Biochemist: The target is a BFN domain-containing protein from Corynebacterium. Its site mixes aromatic and aliphatic side chains with charged groups and exposed backbone. How does a 63-residue minibinder cover the greasy parts while still giving the polar groups partners?

The target sequence is: MEAVELVGVYSVGPEQYLCALLQRSSNGRCIPVWVPTHEGGELAARLSGWSPIRPRTIDAVVDLIRNSGKTVETIELSSYLEGMFMATVSFADGSELDLRASDALLLALELDHELSVDDLVASQASIYLSPEDAQRFLGAELKVIDPQESVSASGDAQADADFEELMRNLGVDDLDTGDTPDTDGDDGADEAK

The starting binder is: QSAKEKLEEILKLAETNPDEISKYIREAKEIADGEEDEEEKKEVSFLLLRILSKFGGYFAKYQ

Folding the sequences together gives this model.
């Protein structure tokens, strides 16, 4: 099992379905999780700092967990079948909950708990998505995971500068939304939480 | 046949044969994961996301 971060919730595709985009800390590859509109909207709102005036069902679940004295050990995307995820919450006492992916994401956010993915699930479900394309097409800020950054801060900076210059020279700077060129800095840490 | 052309074919097939979702997702991912050329990798990765997004509503029911 490995850690993932919720980058954000985005409208993607011709039908504008909601996608909760996860990024693997180990290699920067992404896991797209398609969620129902209502659950995706709530997840997006809470990710941006919104809280309901009156507690909702997830808030009651959080309260029950905290009041029970149970310790959450893991919140994991535990199985994957062709775009469909299942999630498991494991407690230190050995008990478990089976959740929809959307509910597990929301629970992890509200508990401020690490979200994990099963290694086989990560292998089967993850895709490469360049930080430039993520920003251009989704408005998503991915972390740049580059081994050469630990050796040289300028390792990918030159390639990024060359790409931006190329795009400018070709007149393809027309971005739909989030019209911000990718800068050469690699501190694209996801601050969307 | 390039990885891009293979993925474009799979996208067309997925649009006309939705009952074979598992086959097309698996094939598309294998092609995209196998691409090592940097510029082609970016393009095929976006096409793979587009293929996955075609089935977003189906997946969303269960998530």
């Amino acid at each position: 099992m490995e850690a993932v971060e919720l980058v954000g919730v985005y409208s993607v595709g011709p039908e504008q379905y909601l996608c909760a985009l996860l990024q693997r800390s180990s290699n920067g590859r992404c896991i797209p999780v398609w969620v129902p509109t209502h659950e995706g909207g709530e997840l997006a709102a809470r990710l941006s700092g919104w809280s309901p005036i009156r507690p909702r069902t997830i808030d009651a679940v959080v309260d029950l967990i905290r009041n029970s004295g149970k310790t959450v050990e893991t919140i994991e995307l535990s199985s994957y079948l062709e775009g469909m995820f299942m999630a498991t919450v494991s407690f230190a006492d050995g008990s478990e909950l089976d959740l929809r992916a959307s509910d597990a994401l929301l629970l992890a956010l509200e508990l401020d708990h690490e979200l994990s993915v099963d290694d086989l699930v990560a292998s089967q479900a993850s895709i490469y998505l360049s930080p430039e394309d993520a920003q251009r097409f989704l408005g998503a800020e991915l972390k740049v995971i580059d081994p050469q950054e630990s050796v040289s801060a300028s390792g990918d900076a030159q390639a990024d500068a060359d790409f931006e210059e190329l795009m400018r020279n070709l007149g393809v700077d027309d971005l739909d939304t989030g019209d911000t060129p990718d800068t050469d800095g690699d501190d694209g840490a996801d601050e969307a939480k | 046949q390039s990885a891009k052309e293979k993925l474009e074919e799979i996208l067309k097939l997925a649009e006309t044969n939705p009952d074979e979702i598992s086959k097309y997702i698996r094939e598309a991912k294998e092609i995209a994961d196998g691409e090592e050329d940097e510029e082609e990798k970016k393009e095929v990765s976006f096409l793979l996301l587009r293929i996955l997004s075609k089935f977003g509503g189906y997946f969303a029911k269960y998530q």

Structural biologist: Mostly with its third helix, which lies along the target's Trp34, Ile127, Tyr128 and Phe137, while its second helix and C-terminus add polar contacts. All structures and binding outcomes here are computed, not measured. Each candidate is compared with the reference, meaning the best design so far.

Biochemist: What does K29T+Q63F do to the starting binder?

Structural biologist: The calculation strongly disfavors it and finds no reliable binding arrangement. The binder's Lys29, in the second helix, hydrogen-bonds to the backbone of target Ser123 and Ser126, while its terminal Gln63 bonds to the backbone of target Gly83 and Phe85. Threonine is much shorter than lysine and phenylalanine has no amide, so both anchors may suffer, but their effects cannot be separated.

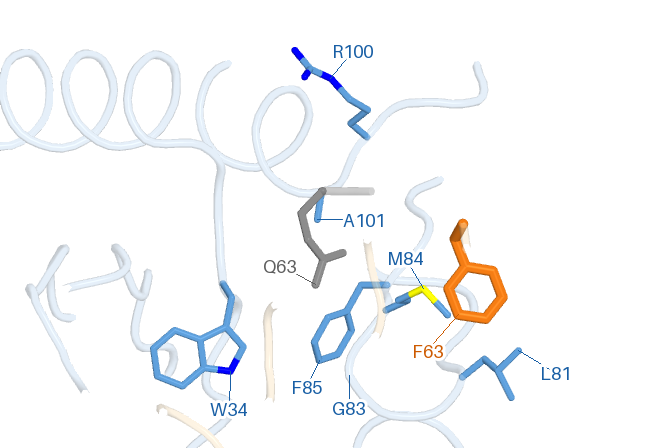
Q63F laid onto the earlier pose near target Trp34, Gly83 and Phe85, with the old side chain in gray, the new one in orange and target residues in blue. Here and below, any dashes link polar atoms that lie close in one sampled model; the text follows the consensus of the predictions, so the two can differ.

Biochemist: And D33T, also in the second helix?

Structural biologist: It is predicted to diminish binding sharply, and again no dependable pose emerges. The binder's Asp33 forms a salt bridge with target Arg29, which neutral threonine cannot replace. That acid may also offset the repulsion between the arginine and the binder's nearby Lys29.

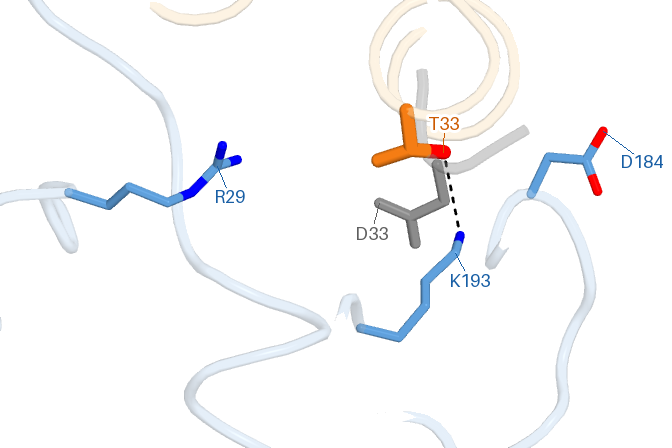
D33T shown with target Arg29.

Biochemist: What about E38P, near the start of the third helix?

Structural biologist: That mutation is favored by the calculation and gives a new reference. Neither glutamate nor proline makes a lasting target contact here, but the binder shifts. Its Leu52 now rests on target Trp34, and its Gln63 gains a hydrogen bond to that residue's backbone while losing one to target Ala101. Proline often suits the first turn of a helix, so it may act through the binder's shape, though the contacts do not establish this.

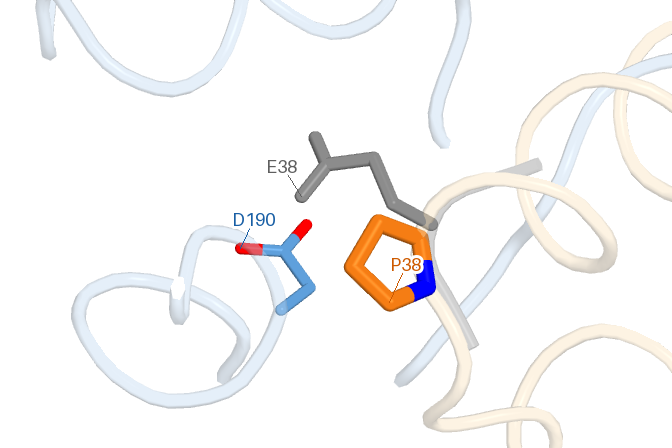
E38P with the old binder laid onto the new pose, shown with target Asp190.

Biochemist: With Pro38 in place, how does F59A fare?

Structural biologist: Predicted binding is greatly diminished. The binder's Phe59, late in the third helix, lies against target Trp34 and Gly83, whereas alanine reaches only the glycine. New contacts elsewhere, including binder Leu49 against target Leu138, apparently cannot make up for removing a broad ring from beside the tryptophan.

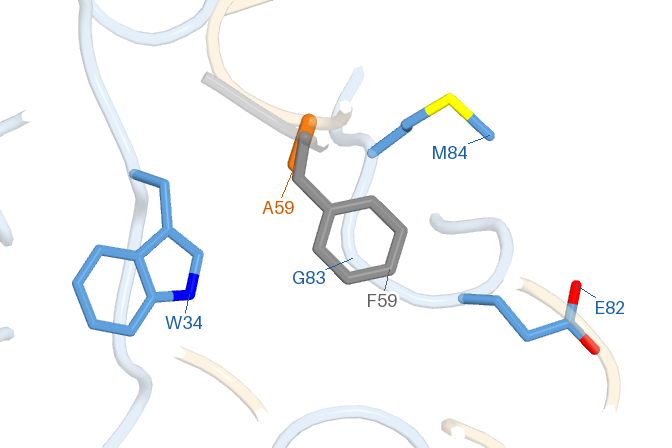
F59A shown with target Trp34, Glu82, Gly83 and Met84.

Biochemist: What happens with D33T+A60G?

Structural biologist: This pair is heavily disfavored by the calculation, with no trustworthy pose. The binder's Ala60 nestles against target Tyr17, Trp34 and Val35, and glycine removes its methyl group while tending to loosen a helix. But D33T had a similar outcome alone, so the cost of A60G is unknown.

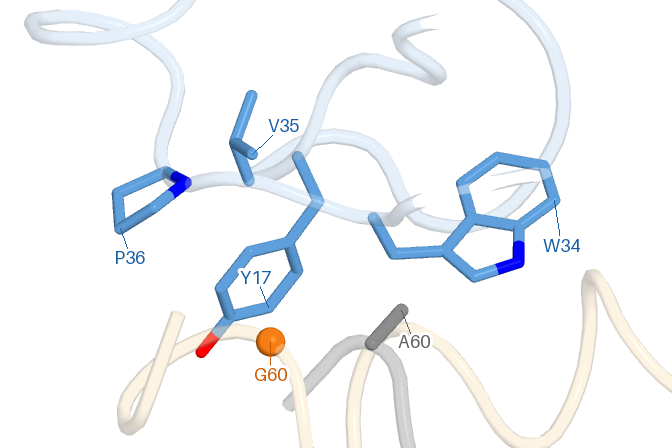
A60G shown with target Tyr17, Trp34, Val35 and Pro36.

Biochemist: How about L52D, in the middle of the third helix?

Structural biologist: It is predicted to diminish binding severely. The binder's aspartate hydrogen-bonds to target Trp34, where leucine made nonpolar contact. The pose moves, and binder Lys29 loses its hold on target Ser123 and Gln124. The hydrogen bond probably fails to repay the cost of drawing a carboxylate out of water.

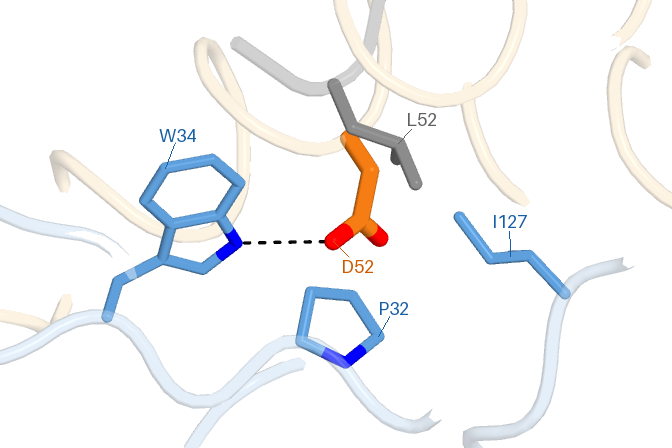
L52D shown with target Pro32, Trp34 and Ile127.

Biochemist: And K42R, earlier in that helix?

Structural biologist: The calculation is essentially indifferent, so the reference keeps lysine. The binder's Lys42 only grazes target Glu132 and Asp133, while arginine settles against Ser130 and Asp133 without a salt bridge. Meanwhile binder Ala60 loses contact with target Tyr17, so the gain and loss may cancel.

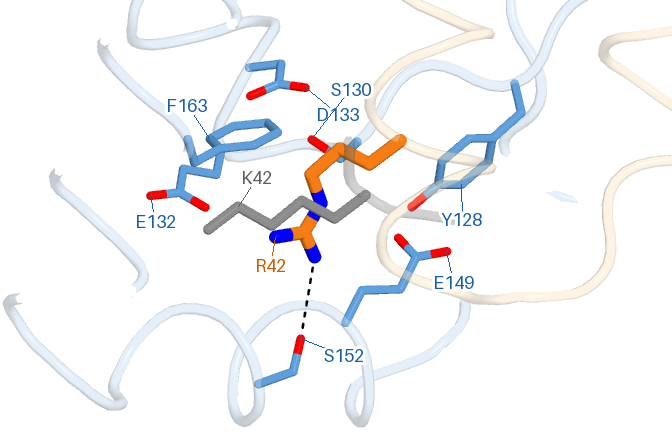
K42R shown with target Tyr128, Ser130, Glu132 and Asp133.

Biochemist: What does L48I do?

Structural biologist: The calculation disfavors it by a wide margin. Both isomers touch target Ile127 from the binder's third helix, so that contact alone does not explain the result. Isoleucine branches closer to the backbone and may change how the helix sits. The shifted binder gains salt bridges to target Glu82 and Glu15, but its Ala60 comes away from target Tyr17 and Trp34.

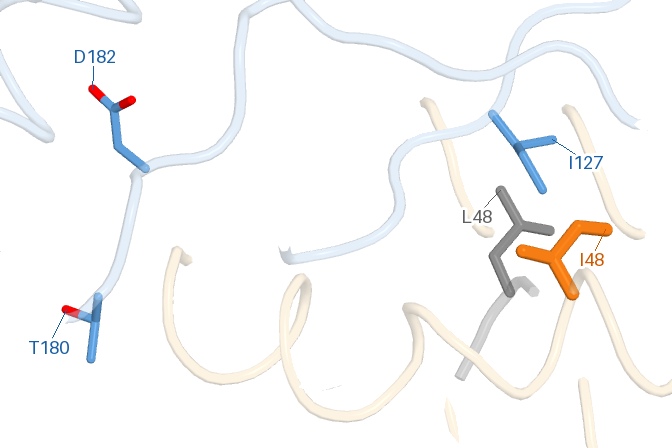
L48I shown with target Ile127.

Biochemist: What is the outcome for K29R?

Structural biologist: It is predicted to diminish binding, though less drastically. The binder's arginine keeps the positive charge, but bonds to the backbone of target Gln124 and Ala125 instead of Ser123 and Ser126. Binder Gln63 also trades its bond to target Trp34 for one to Ala101. Lysine's compact ammonium group seems to fit this loop better than a broad, flat guanidinium.

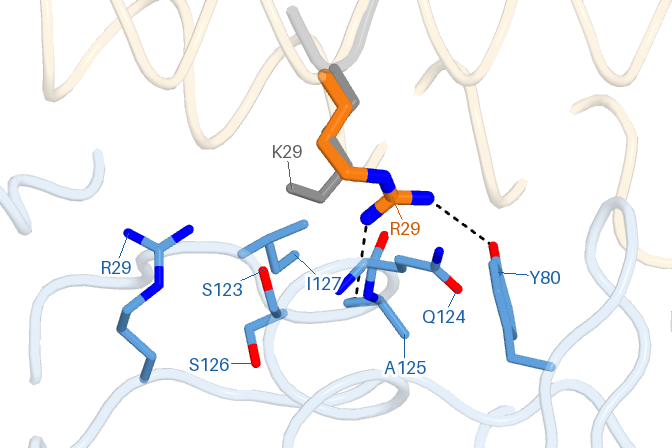
K29R shown with target Arg29 and the stretch from Ser123 to Ile127.

Biochemist: And K29F at the same position?

Structural biologist: That one is strongly disfavored by the calculation. The binder's ring lies against target Ala125 and Ile127 and removes the like-charge encounter with target Arg29, but it offers the backbone no hydrogen bonds. Those bonds appear to be worth more than the nonpolar contact and electrostatic relief together.

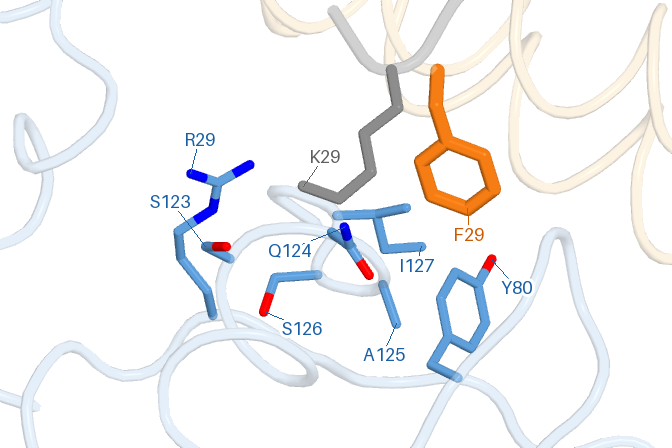
K29F shown with target Arg29, Ala125, Ser126 and Ile127.

Biochemist: What about S53K, in the third helix?

Structural biologist: A large drop in binding is predicted. The binder's Ser53 fits against target Val12 and Trp34, while lysine keeps Val12 but leaves the tryptophan for Phe137. Binder Leu52 loses its contact with Trp34, and Gln63 its hydrogen bond there. A long, charged side chain probably crowds this nonpolar spot and displaces the helix.

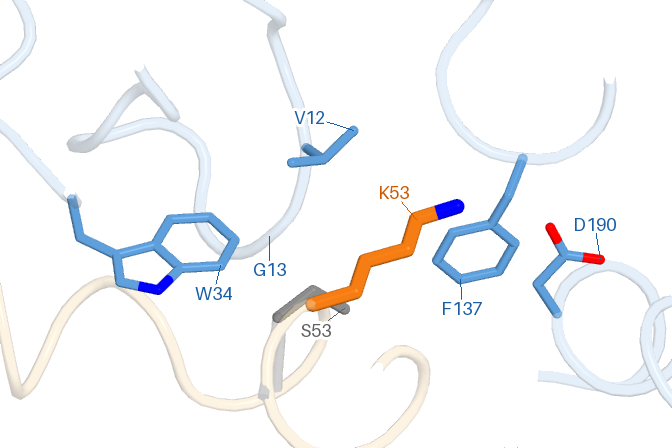
S53K shown with target Val12, Trp34 and Phe137.

Biochemist: How does K42R+S53A compare?

Structural biologist: The pair is predicted to boost binding and becomes the reference. The binder's Ala53 keeps serine's contacts with target Val12 and Trp34, and its Arg42 now forms a salt bridge with target Asp133. Binder Lys41 also reaches target Ser154. Since K42R alone changed little, the alanine seems to matter, by itself or in concert with the arginine. It favors helices and places no hydroxyl against nonpolar neighbors.

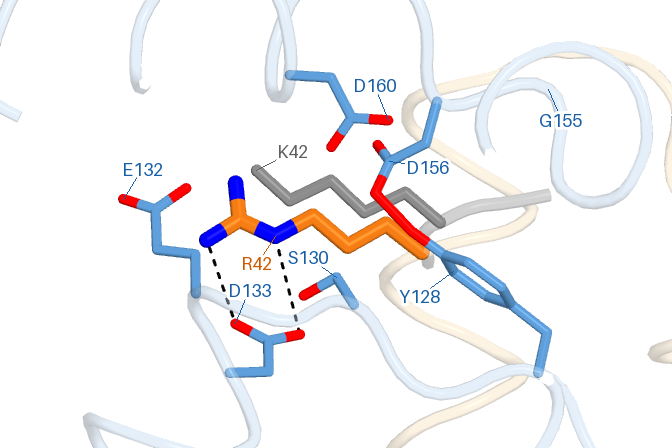
K42R, one mutation of the pair, shown with target Tyr128, Ser130, Glu132 and Asp133.

Biochemist: On that reference, what does K29L do?

Structural biologist: The calculation strongly disfavors it and cannot place the binder with confidence. Leucine could mimic the nonpolar stem of the binder's Lys29, but not the tip that bonds to the backbone of target Ser123 and Ser126. Like arginine and phenylalanine, it points to a need for a precisely placed donor.

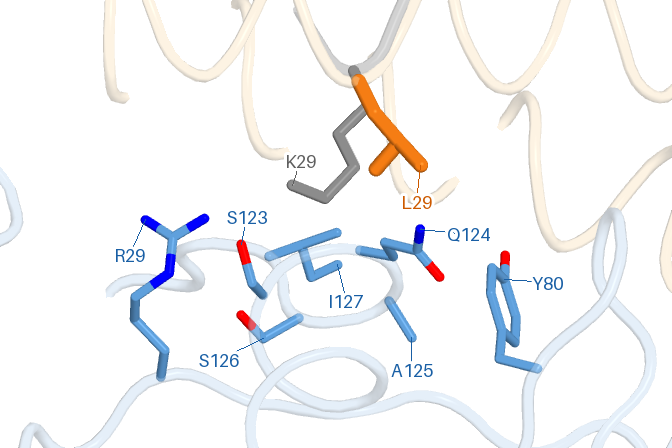
K29L laid onto the earlier pose beside target Ser123 to Ile127.

Biochemist: And L52F?

Structural biologist: Binding is predicted to diminish greatly. The binder's phenylalanine touches target Pro32 as well as Trp34, but the pose shifts and binder Phe46 loses target Leu129. A new salt bridge from binder Arg26 to target Glu82 does not rescue it. The ring may be too bulky for the helix to sit properly.

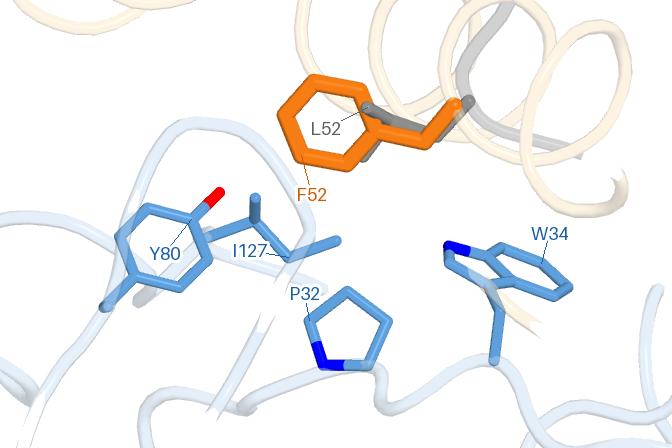
L52F shown with target Pro32, Trp34, Tyr80 and Ile127.

Biochemist: What about L52T?

Structural biologist: This candidate is favored by the calculation and becomes the reference. The binder's threonine still rests on target Trp34. Binder Lys41 leaves target Ser154 and approaches the like-charged target Arg29, so the contacts offer no obvious explanation. Taken with aspartate and phenylalanine, the result suggests that a compact, uncharged side chain suits this position.

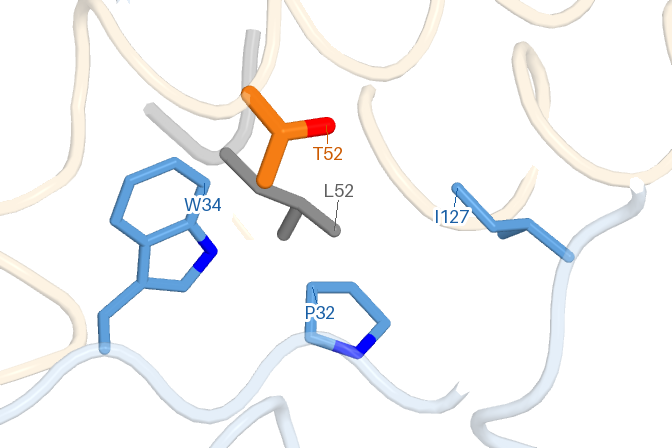
L52T shown with target Pro32, Trp34 and Ile127.

Biochemist: Which design comes out best overall?

Structural biologist: The one carrying E38P+K42R+L52T+S53A. It is strongly favored over the starting binder by the calculation, and its interface is predicted with confidence. Its Arg42 still lies against target Asp133, though without the salt bridge.

Its sequence is: QSAKEKLEEILKLAETNPDEISKYIREAKEIADGEEDPEEKREVSFLLLRITAKFGGYFAKYQ

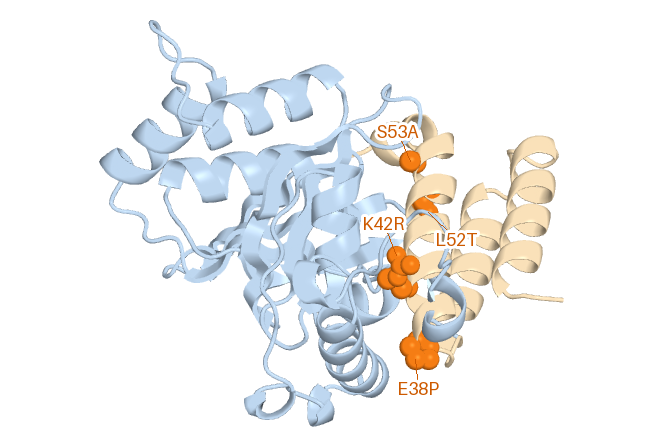
The final complex, with the target in pale blue, the binder in pale orange and the side chains that differ from the start as orange spheres.

Biochemist: So what does this target want from a binder?

Structural biologist: The predictions favor a close fit around target Trp34, with a large ring at binder Phe59 and compact, uncharged side chains at Thr52 and Ala53. Binder Leu48 is preferred to its isomer against target Ile127. The binder's Phe46, Leu49 and Ala60 extend the nonpolar face, though none is tested alone.

At the edges, they favor binder Lys29 bonding to the target's backbone and binder Asp33 pairing with target Arg29. The binder's Gln63 appears to fasten the far end through hydrogen bonds, its Pro38 seems to help indirectly, and its Arg42 is neutral on its own.

They argue against charge or extra bulk at binder positions 52 and 53, shrinking Phe59, and replacing Lys29 or Asp33. Even a conservative swap, or one that adds contacts, can diminish predicted binding when it unsettles the rest of the interface.